Biochemist: The target is a bacterial DUF4304 domain-containing protein: MPKYAETTSVPVVKTKADIEEIIQKYGADQFVSGYQGNRAAIGFTLNDRQVRFIIELPDKSENRFLYTPGKNMRRTDEAALKEWEQACRQKWRALYLVIKAKLEAVESGISCFEDEFLANIVLPDGSLVGNFMRPQIEQVYSSGNMPALLPMM

The starting design is a 65-residue minibinder: SEEARPAVNMTAVALLLLRGQRKVSKEEFRELWKVIREANKDPSPENMERLKRVAERLKEAAKRQ

Computed backbone of the complex, before any changes:
């Protein structure tokens, strides 16, 4: 596998533009991006569904940014910031690659849109399918009971 | 109410899964998704009854080949 996301110099703003371009190529619109605390999100509408990806940006206080590898020497504030910025660029580039791969999988017929993007589809209440379903799945494994997928009558 | 939100969300997930299995058409998906969205926006007794009928239609669609 190529490792070009590992050392990417592509600025975050360019990666966001690349994401917008690729989703529009596949018919999406209503692209949005934003930050809330240490989380970044992108959203768009494709095939009449809202899709949202949320990524956790690395914390500036992590030891990998503050200290050198090997000898574990404290970096200057400027060097620590540059390491953090590189990690952010890498994370954004990885998100782009994930979205591109999912879109290509749908176009090629490997998977359908609904299956490929399922966890990231936005439910009517604004939550992600993956986040909504996680407790239901955990209940199956912890209790042995399967909650009804459709509402009980 | 709080009970309405989980029912709306579960019905939405079921619809997504059945559309992925192609057991509902694109047009049927759009029709049923609108009902689900309205029940989320306004969980009145009328809209919750419409949601129940959606769930019943999805149970029938799940039986399709």

What does the site look like?

Structural biologist: The target offers a hydrophobic surface that includes Leu118, Ile121, Leu123, Pro124, Phe132, Met133 and a tail running from Leu149 to Met153. Its Asp48, Arg49, Glu114 and Asp125 add charges. The binder has three helices, and the first makes most of the contacts. Every structure and outcome here, whether gain, loss or tie, is computed rather than measured.

Biochemist: Call the best design so far the incumbent. Does the first trial, p.Leu17Phe in the binder, improve predicted binding?

Structural biologist: No, predicted binding declines. Leu17, in helix 1, rests against the target's Leu118. Phenylalanine keeps that contact and reaches target Met152, but binder Thr11 loses target Pro151. The rigid ring may fit less comfortably. Leucine stays.

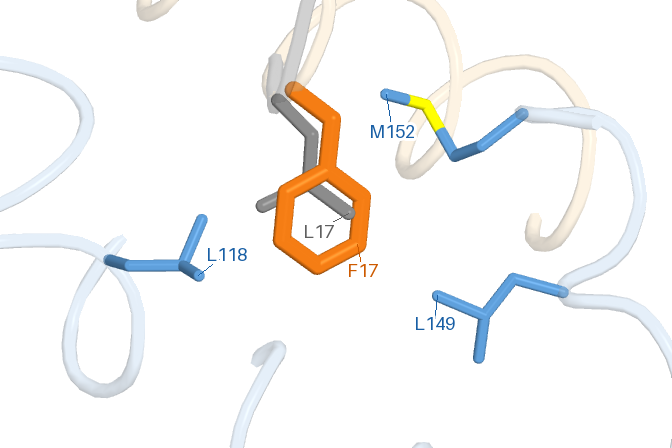
Replacement p.Leu17Phe near target Leu118, Leu149 and Met152, with the old side chain gray, the new one orange and target residues blue. The close-ups each come from a single predicted structure, whose polar contacts are dashed; some don't hold up in repeat predictions, and the text doesn't count them.

Biochemist: Is p.Leu16Ala expected to be deleterious to binding?

Structural biologist: Yes, the prediction is severely deleterious. Leu16, in helix 1, packs against the target's Ile121, and with alanine the binder cannot be placed reliably. A lone methyl group probably leaves a hydrophobic space unfilled. The incumbent stands.

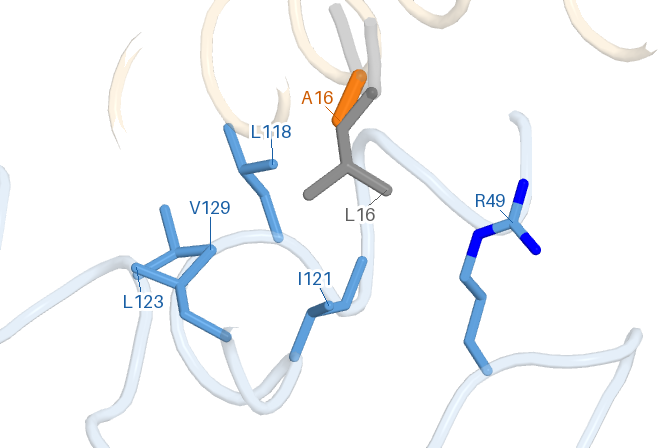
Replacement p.Leu16Ala with target Arg49, Leu118, Ile121, Leu123 and Val129.

Biochemist: Is p.Asn9Ala with p.Leu58Phe predicted to improve on the incumbent?

Structural biologist: No, it is a step backward, and neither is kept. Asn9, in helix 1, touches the target's Leu123, Asp125 and Phe132 and hydrogen-bonds to Asp125; alanine retains only Phe132. In helix 3, Leu58 meets target Leu150, whereas phenylalanine finds no stable partner. Binder Thr11 and Val13 also lose target Pro151 and Leu123, respectively. The missing hydrogen bond is a plausible cause, but either replacement could contribute.

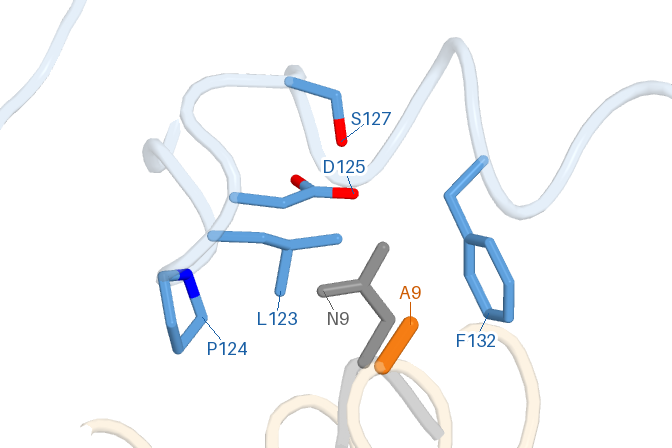
Replacement p.Asn9Ala with target Leu123, Pro124, Asp125, Ser127 and Phe132.

Biochemist: Tag the prediction for p.Arg19Leu with p.Phe29Met: better, worse or tie?

Structural biologist: Far worse, so both are dropped. Arg19, in helix 1, lies against the target's Glu114, though close to its like-charged Arg49. Phe29, in helix 2, leans on that same Arg49. The variant has no dependable binding pose. Any relief from repulsion may be outweighed by losing the charge beside target Glu114, the aromatic ring, or both.

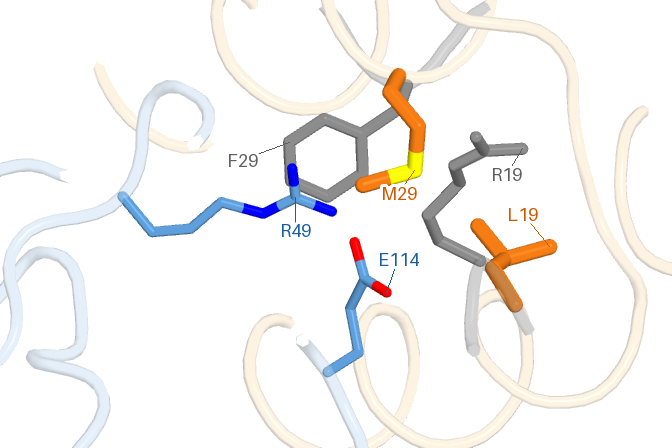
Replacements p.Arg19Leu and p.Phe29Met, overlaid on the earlier pose, with target Arg49 and Glu114.

Biochemist: Compared with the incumbent, does p.Lys52Arg improve modelled binding?

Structural biologist: No, modelled binding is on a par, and lysine stays. Neither side chain holds a target contact from this helix 3 position, and the charge is conserved. Binder Thr11 loses target Pro151 here too, suggesting that contact matters little.

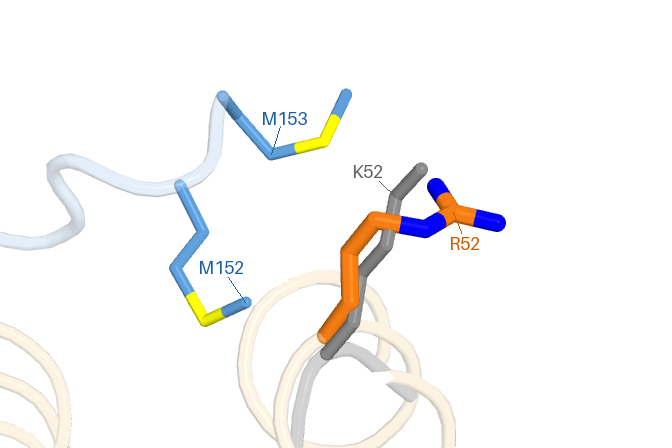
Replacement p.Lys52Arg with target Met152 and Met153.

Biochemist: Is p.Gly20Phe predicted to be deleterious?

Structural biologist: Yes, strongly. Gly20, in helix 1, only grazes the target's Cys112, Glu114 and Asp115, and phenylalanine leaves the binder's placement uncertain. There is probably too little room for a ring, and acidic neighbours would suit it poorly. Glycine stays.

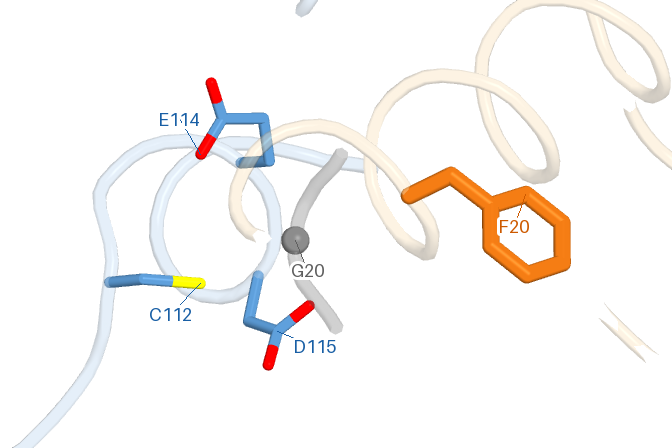
Replacement p.Gly20Phe, overlaid on the earlier pose, with target Cys112, Glu114 and Asp115.

Biochemist: Would p.Met10Val be a predicted improvement?

Structural biologist: No, a large step backward. Met10, in helix 1, spans the target's Phe132 and Leu149; with valine, no trustworthy complex emerges. The short, branched side chain probably lacks methionine's reach, and it is also less suited to a helix. Methionine remains.

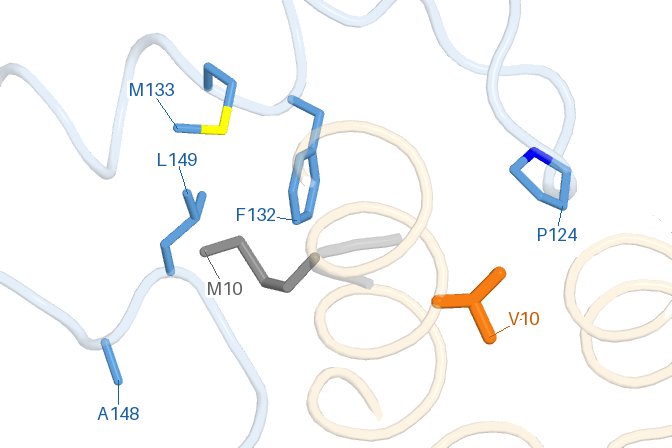
Replacement p.Met10Val, overlaid on the earlier pose, with target Phe132, Met133 and Leu149.

Biochemist: How does p.Pro6Val come out: better, worse or tie?

Structural biologist: Better in the prediction, making it the new incumbent. Proline and valine both merely brush the target's Phe132. Next door, however, binder Arg5 gains a salt bridge to target Asp125, while binder Thr11 loses target Pro151. Removing proline's backbone constraint may let the start of helix 1 settle more favorably.

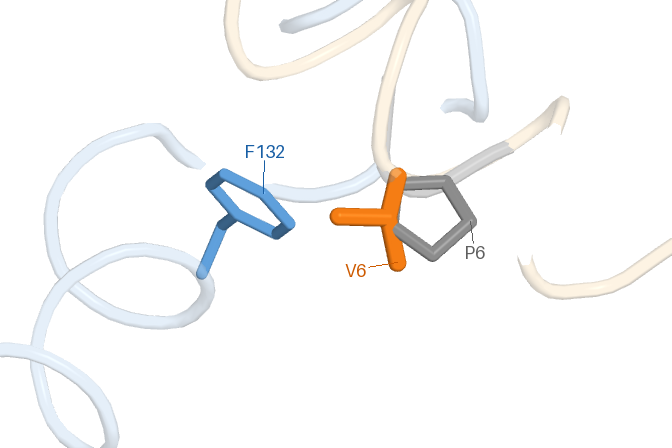
Replacement p.Pro6Val with target Phe132.

Biochemist: Against this incumbent, does p.Glu56Val improve computed binding?

Structural biologist: No, computed binding is about level. Neither glutamate nor valine consistently touches the target from this helix 3 position, so the added hydrophobic surface apparently goes unused. Glutamate stays.

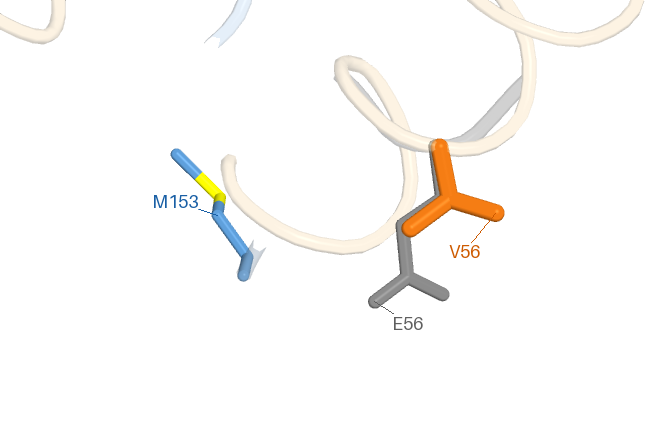
Replacement p.Glu56Val with target Met153.

Biochemist: Is p.Ala14Lys deleterious in the model?

Structural biologist: No, it is neutral, and it is not adopted. Ala14, in helix 1, sits against the target's Leu150, while lysine has no lasting contact. Binder Leu17 loses target Leu118, but binder Trp33 gains target Arg49, and binder Arg19 is no longer near that like charge. These changes may cancel out.

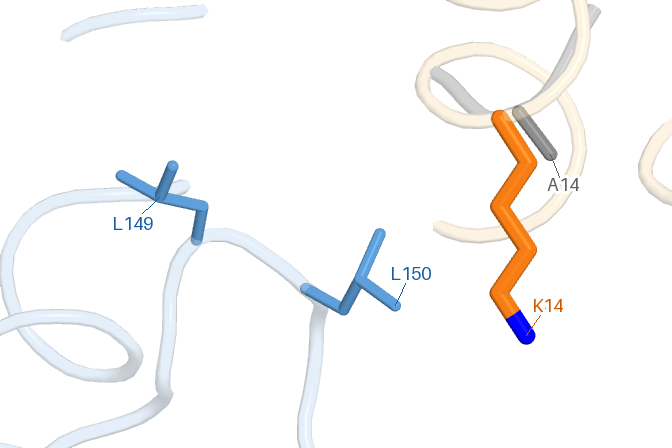
Replacement p.Ala14Lys with target Leu149 and Leu150.

Biochemist: Is p.Arg19Gln with p.Phe29Trp expected to be an improvement?

Structural biologist: No, a long step backward, so the incumbent holds. Binder Gln19 hydrogen-bonds to the target's Arg49 but gives up arginine's contact with target Glu114. Binder Trp29 keeps phenylalanine's contact with Arg49 and adds target Asp48. The new contacts look attractive, yet the pose shifts, perhaps harming the overall fit. The trial cannot separate the two replacements.

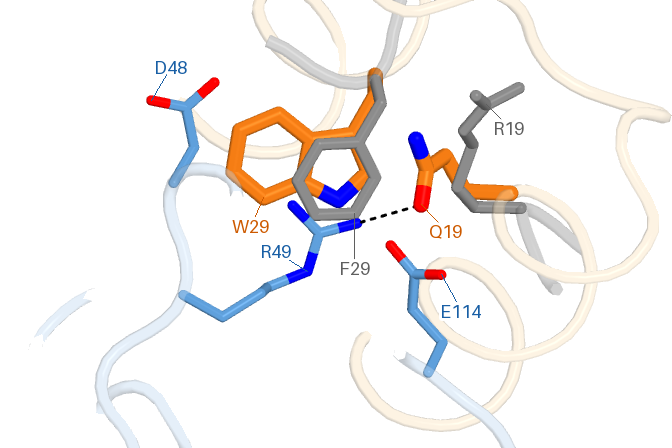
Replacements p.Arg19Gln and p.Phe29Trp with target Asp48, Arg49 and Glu114.

Biochemist: Which tag fits p.Arg30Lys with p.Asp42Asn: better, worse or tie?

Structural biologist: A predicted tie, and neither is carried forward. Lysine preserves the salt bridge that Arg30, in helix 2, makes with the target's Asp48, so either positive side chain seems adequate. Binder position 42, in a loop, has no regular target contact before or after.

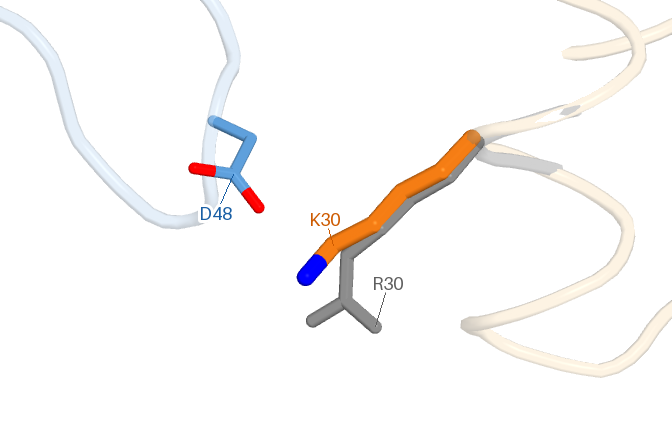
Replacement p.Arg30Lys with target Asp48.

Biochemist: Does p.Arg19Val with p.Asn40Met improve predicted binding?

Structural biologist: No, predicted binding declines sharply, and both are discarded. Binder Val19 makes a backbone hydrogen bond to the target's Arg49 but lacks arginine's contact with target Glu114, whose salt bridge to binder Arg22 also goes. In helix 2, Asn40 touches target Pro124 and hydrogen-bonds to its backbone; methionine does neither. Two polar anchors are lost together, and either could matter.

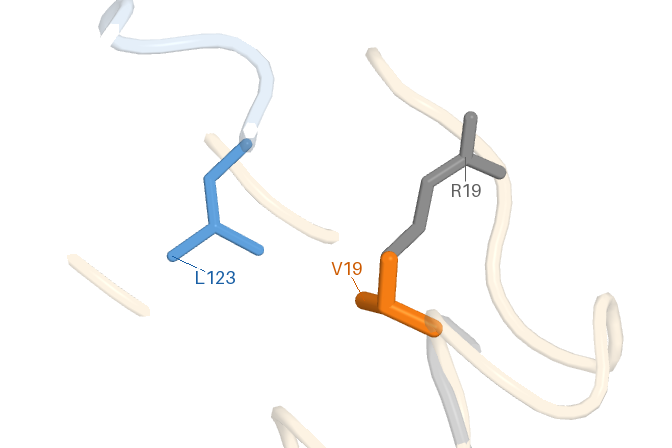
Replacement p.Arg19Val, with the old binder overlaid on the new pose, and target Leu123.

Biochemist: Is p.Glu56Lys computed to be deleterious?

Structural biologist: No, it is neutral. Unlike glutamate, lysine reaches the target's Met153. Binder Lys52 also gains Met153, and binder Lys59 gains target Leu150. Such contacts between flexible side chains and the target's tail may be worth little. The incumbent is unchanged.

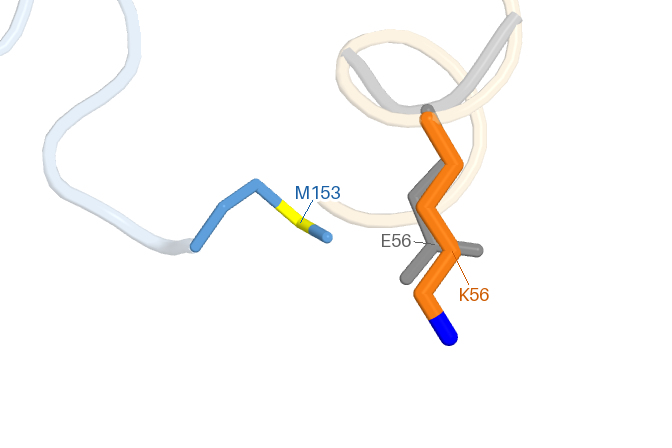
Replacement p.Glu56Lys with target Met153.

Biochemist: Is p.Leu16Lys with p.Ile36Phe predicted to improve on the incumbent?

Structural biologist: No, a major step backward, and neither is kept. Binder Leu16 nestles against the target's Ile121, while Ile36, in helix 2, skims target Pro124. The variant yields no reliable pose. Putting a charge on hydrophobic surface is a likely cost, consistent with the alanine trial at position 16, although the bulkier Phe36 could contribute.

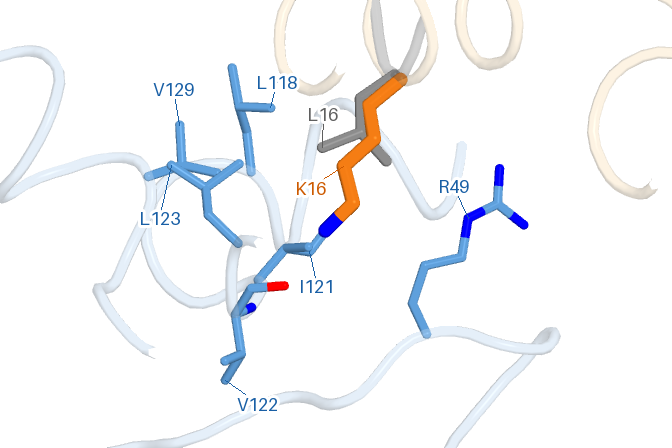
Replacement p.Leu16Lys, overlaid on the earlier pose, with target Arg49, Leu118, Ile121 and Leu123.

Biochemist: Better, worse or tie for p.Ala14Val with p.Leu58Phe?

Structural biologist: A computed tie, so the incumbent stays. Valine loses alanine's contact with the target's Leu150, while binder Met10 gains target Met133. Binder position 58 has no firm contact in either this incumbent or the variant. That tolerance points toward p.Asn9Ala as the problem in the earlier pair, without proving it.

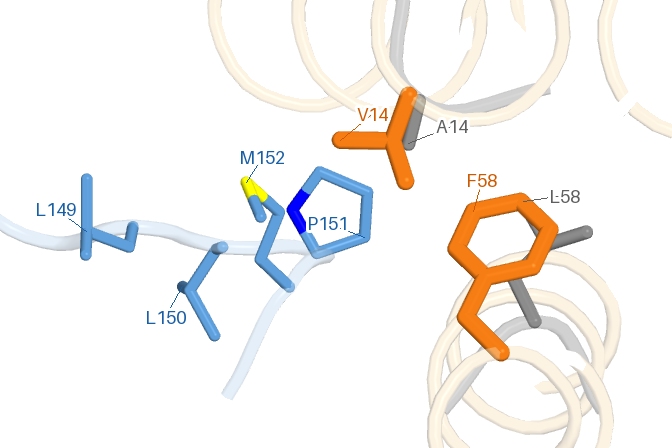
Replacements p.Ala14Val and p.Leu58Phe with target Leu149, Leu150, Pro151 and Met152.

Biochemist: Does p.Ile36Leu with p.Asn40Ser improve modelled binding?

Structural biologist: Yes, modelled binding improves, and both join the incumbent. Binder Leu36, like isoleucine, only skims the target's Pro124. Binder Ser40 keeps asparagine's packing and hydrogen bond to that proline's backbone. Elsewhere, binder Val6, Met10 and Lys59 gain packing against target Phe132, Met133 and Leu150, respectively. The binder may seat more snugly, but neither replacement can take the credit alone.

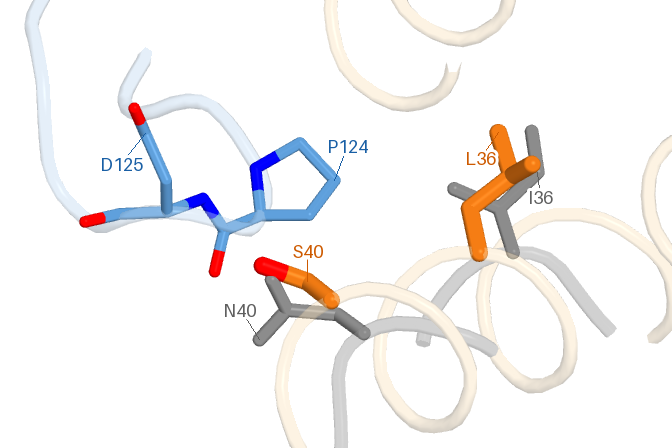
Replacements p.Asn40Ser and p.Ile36Leu with target Pro124 and Asp125.

Biochemist: Which design is best overall?

Structural biologist: The one carrying p.Pro6Val, p.Ile36Leu and p.Asn40Ser. It is predicted to be far better than the start, with a confidently modelled interface. Its sequence is: SEEARVAVNMTAVALLLLRGQRKVSKEEFRELWKVLREASKDPSPENMERLKRVAERLKEAAKRQ

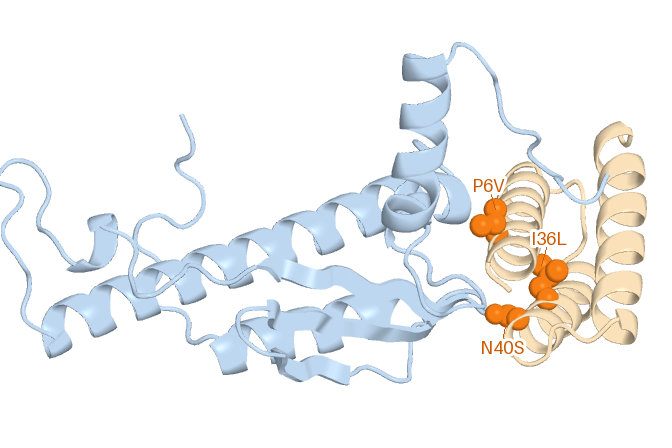
The whole final complex, with the target pale blue, the binder pale orange and side chains that differ from the start as orange spheres.

Biochemist: What does this target want from a binder?

Structural biologist: The predictions favor a hydrophobic face on helix 1. That means a long Met10 against the target's Phe132, Met133 and Leu149, Leu16 against its Ile121 and Leu118, and leucine rather than phenylalanine at 17. Near the start of that helix, valine is preferred to proline at 6.

Polar anchors surround this face. Binder Arg5 and Asn9 engage target Asp125, a small hydrogen-bond donor at 40 meets the backbone of target Pro124, and a positive residue at 30 pairs with target Asp48. The predictions also favor keeping binder Arg19 and Arg22 beside target Glu114, and binder Phe29 against target Arg49, though support for these positions comes from paired replacements or accompanying contact changes.

Binder positions 14, 42, 52 and 56 tolerate the replacements tried, without benefit. The predictions argue against shortening Met10 or Leu16, putting a bulky ring at Gly20, or trading polar anchors for hydrophobic side chains.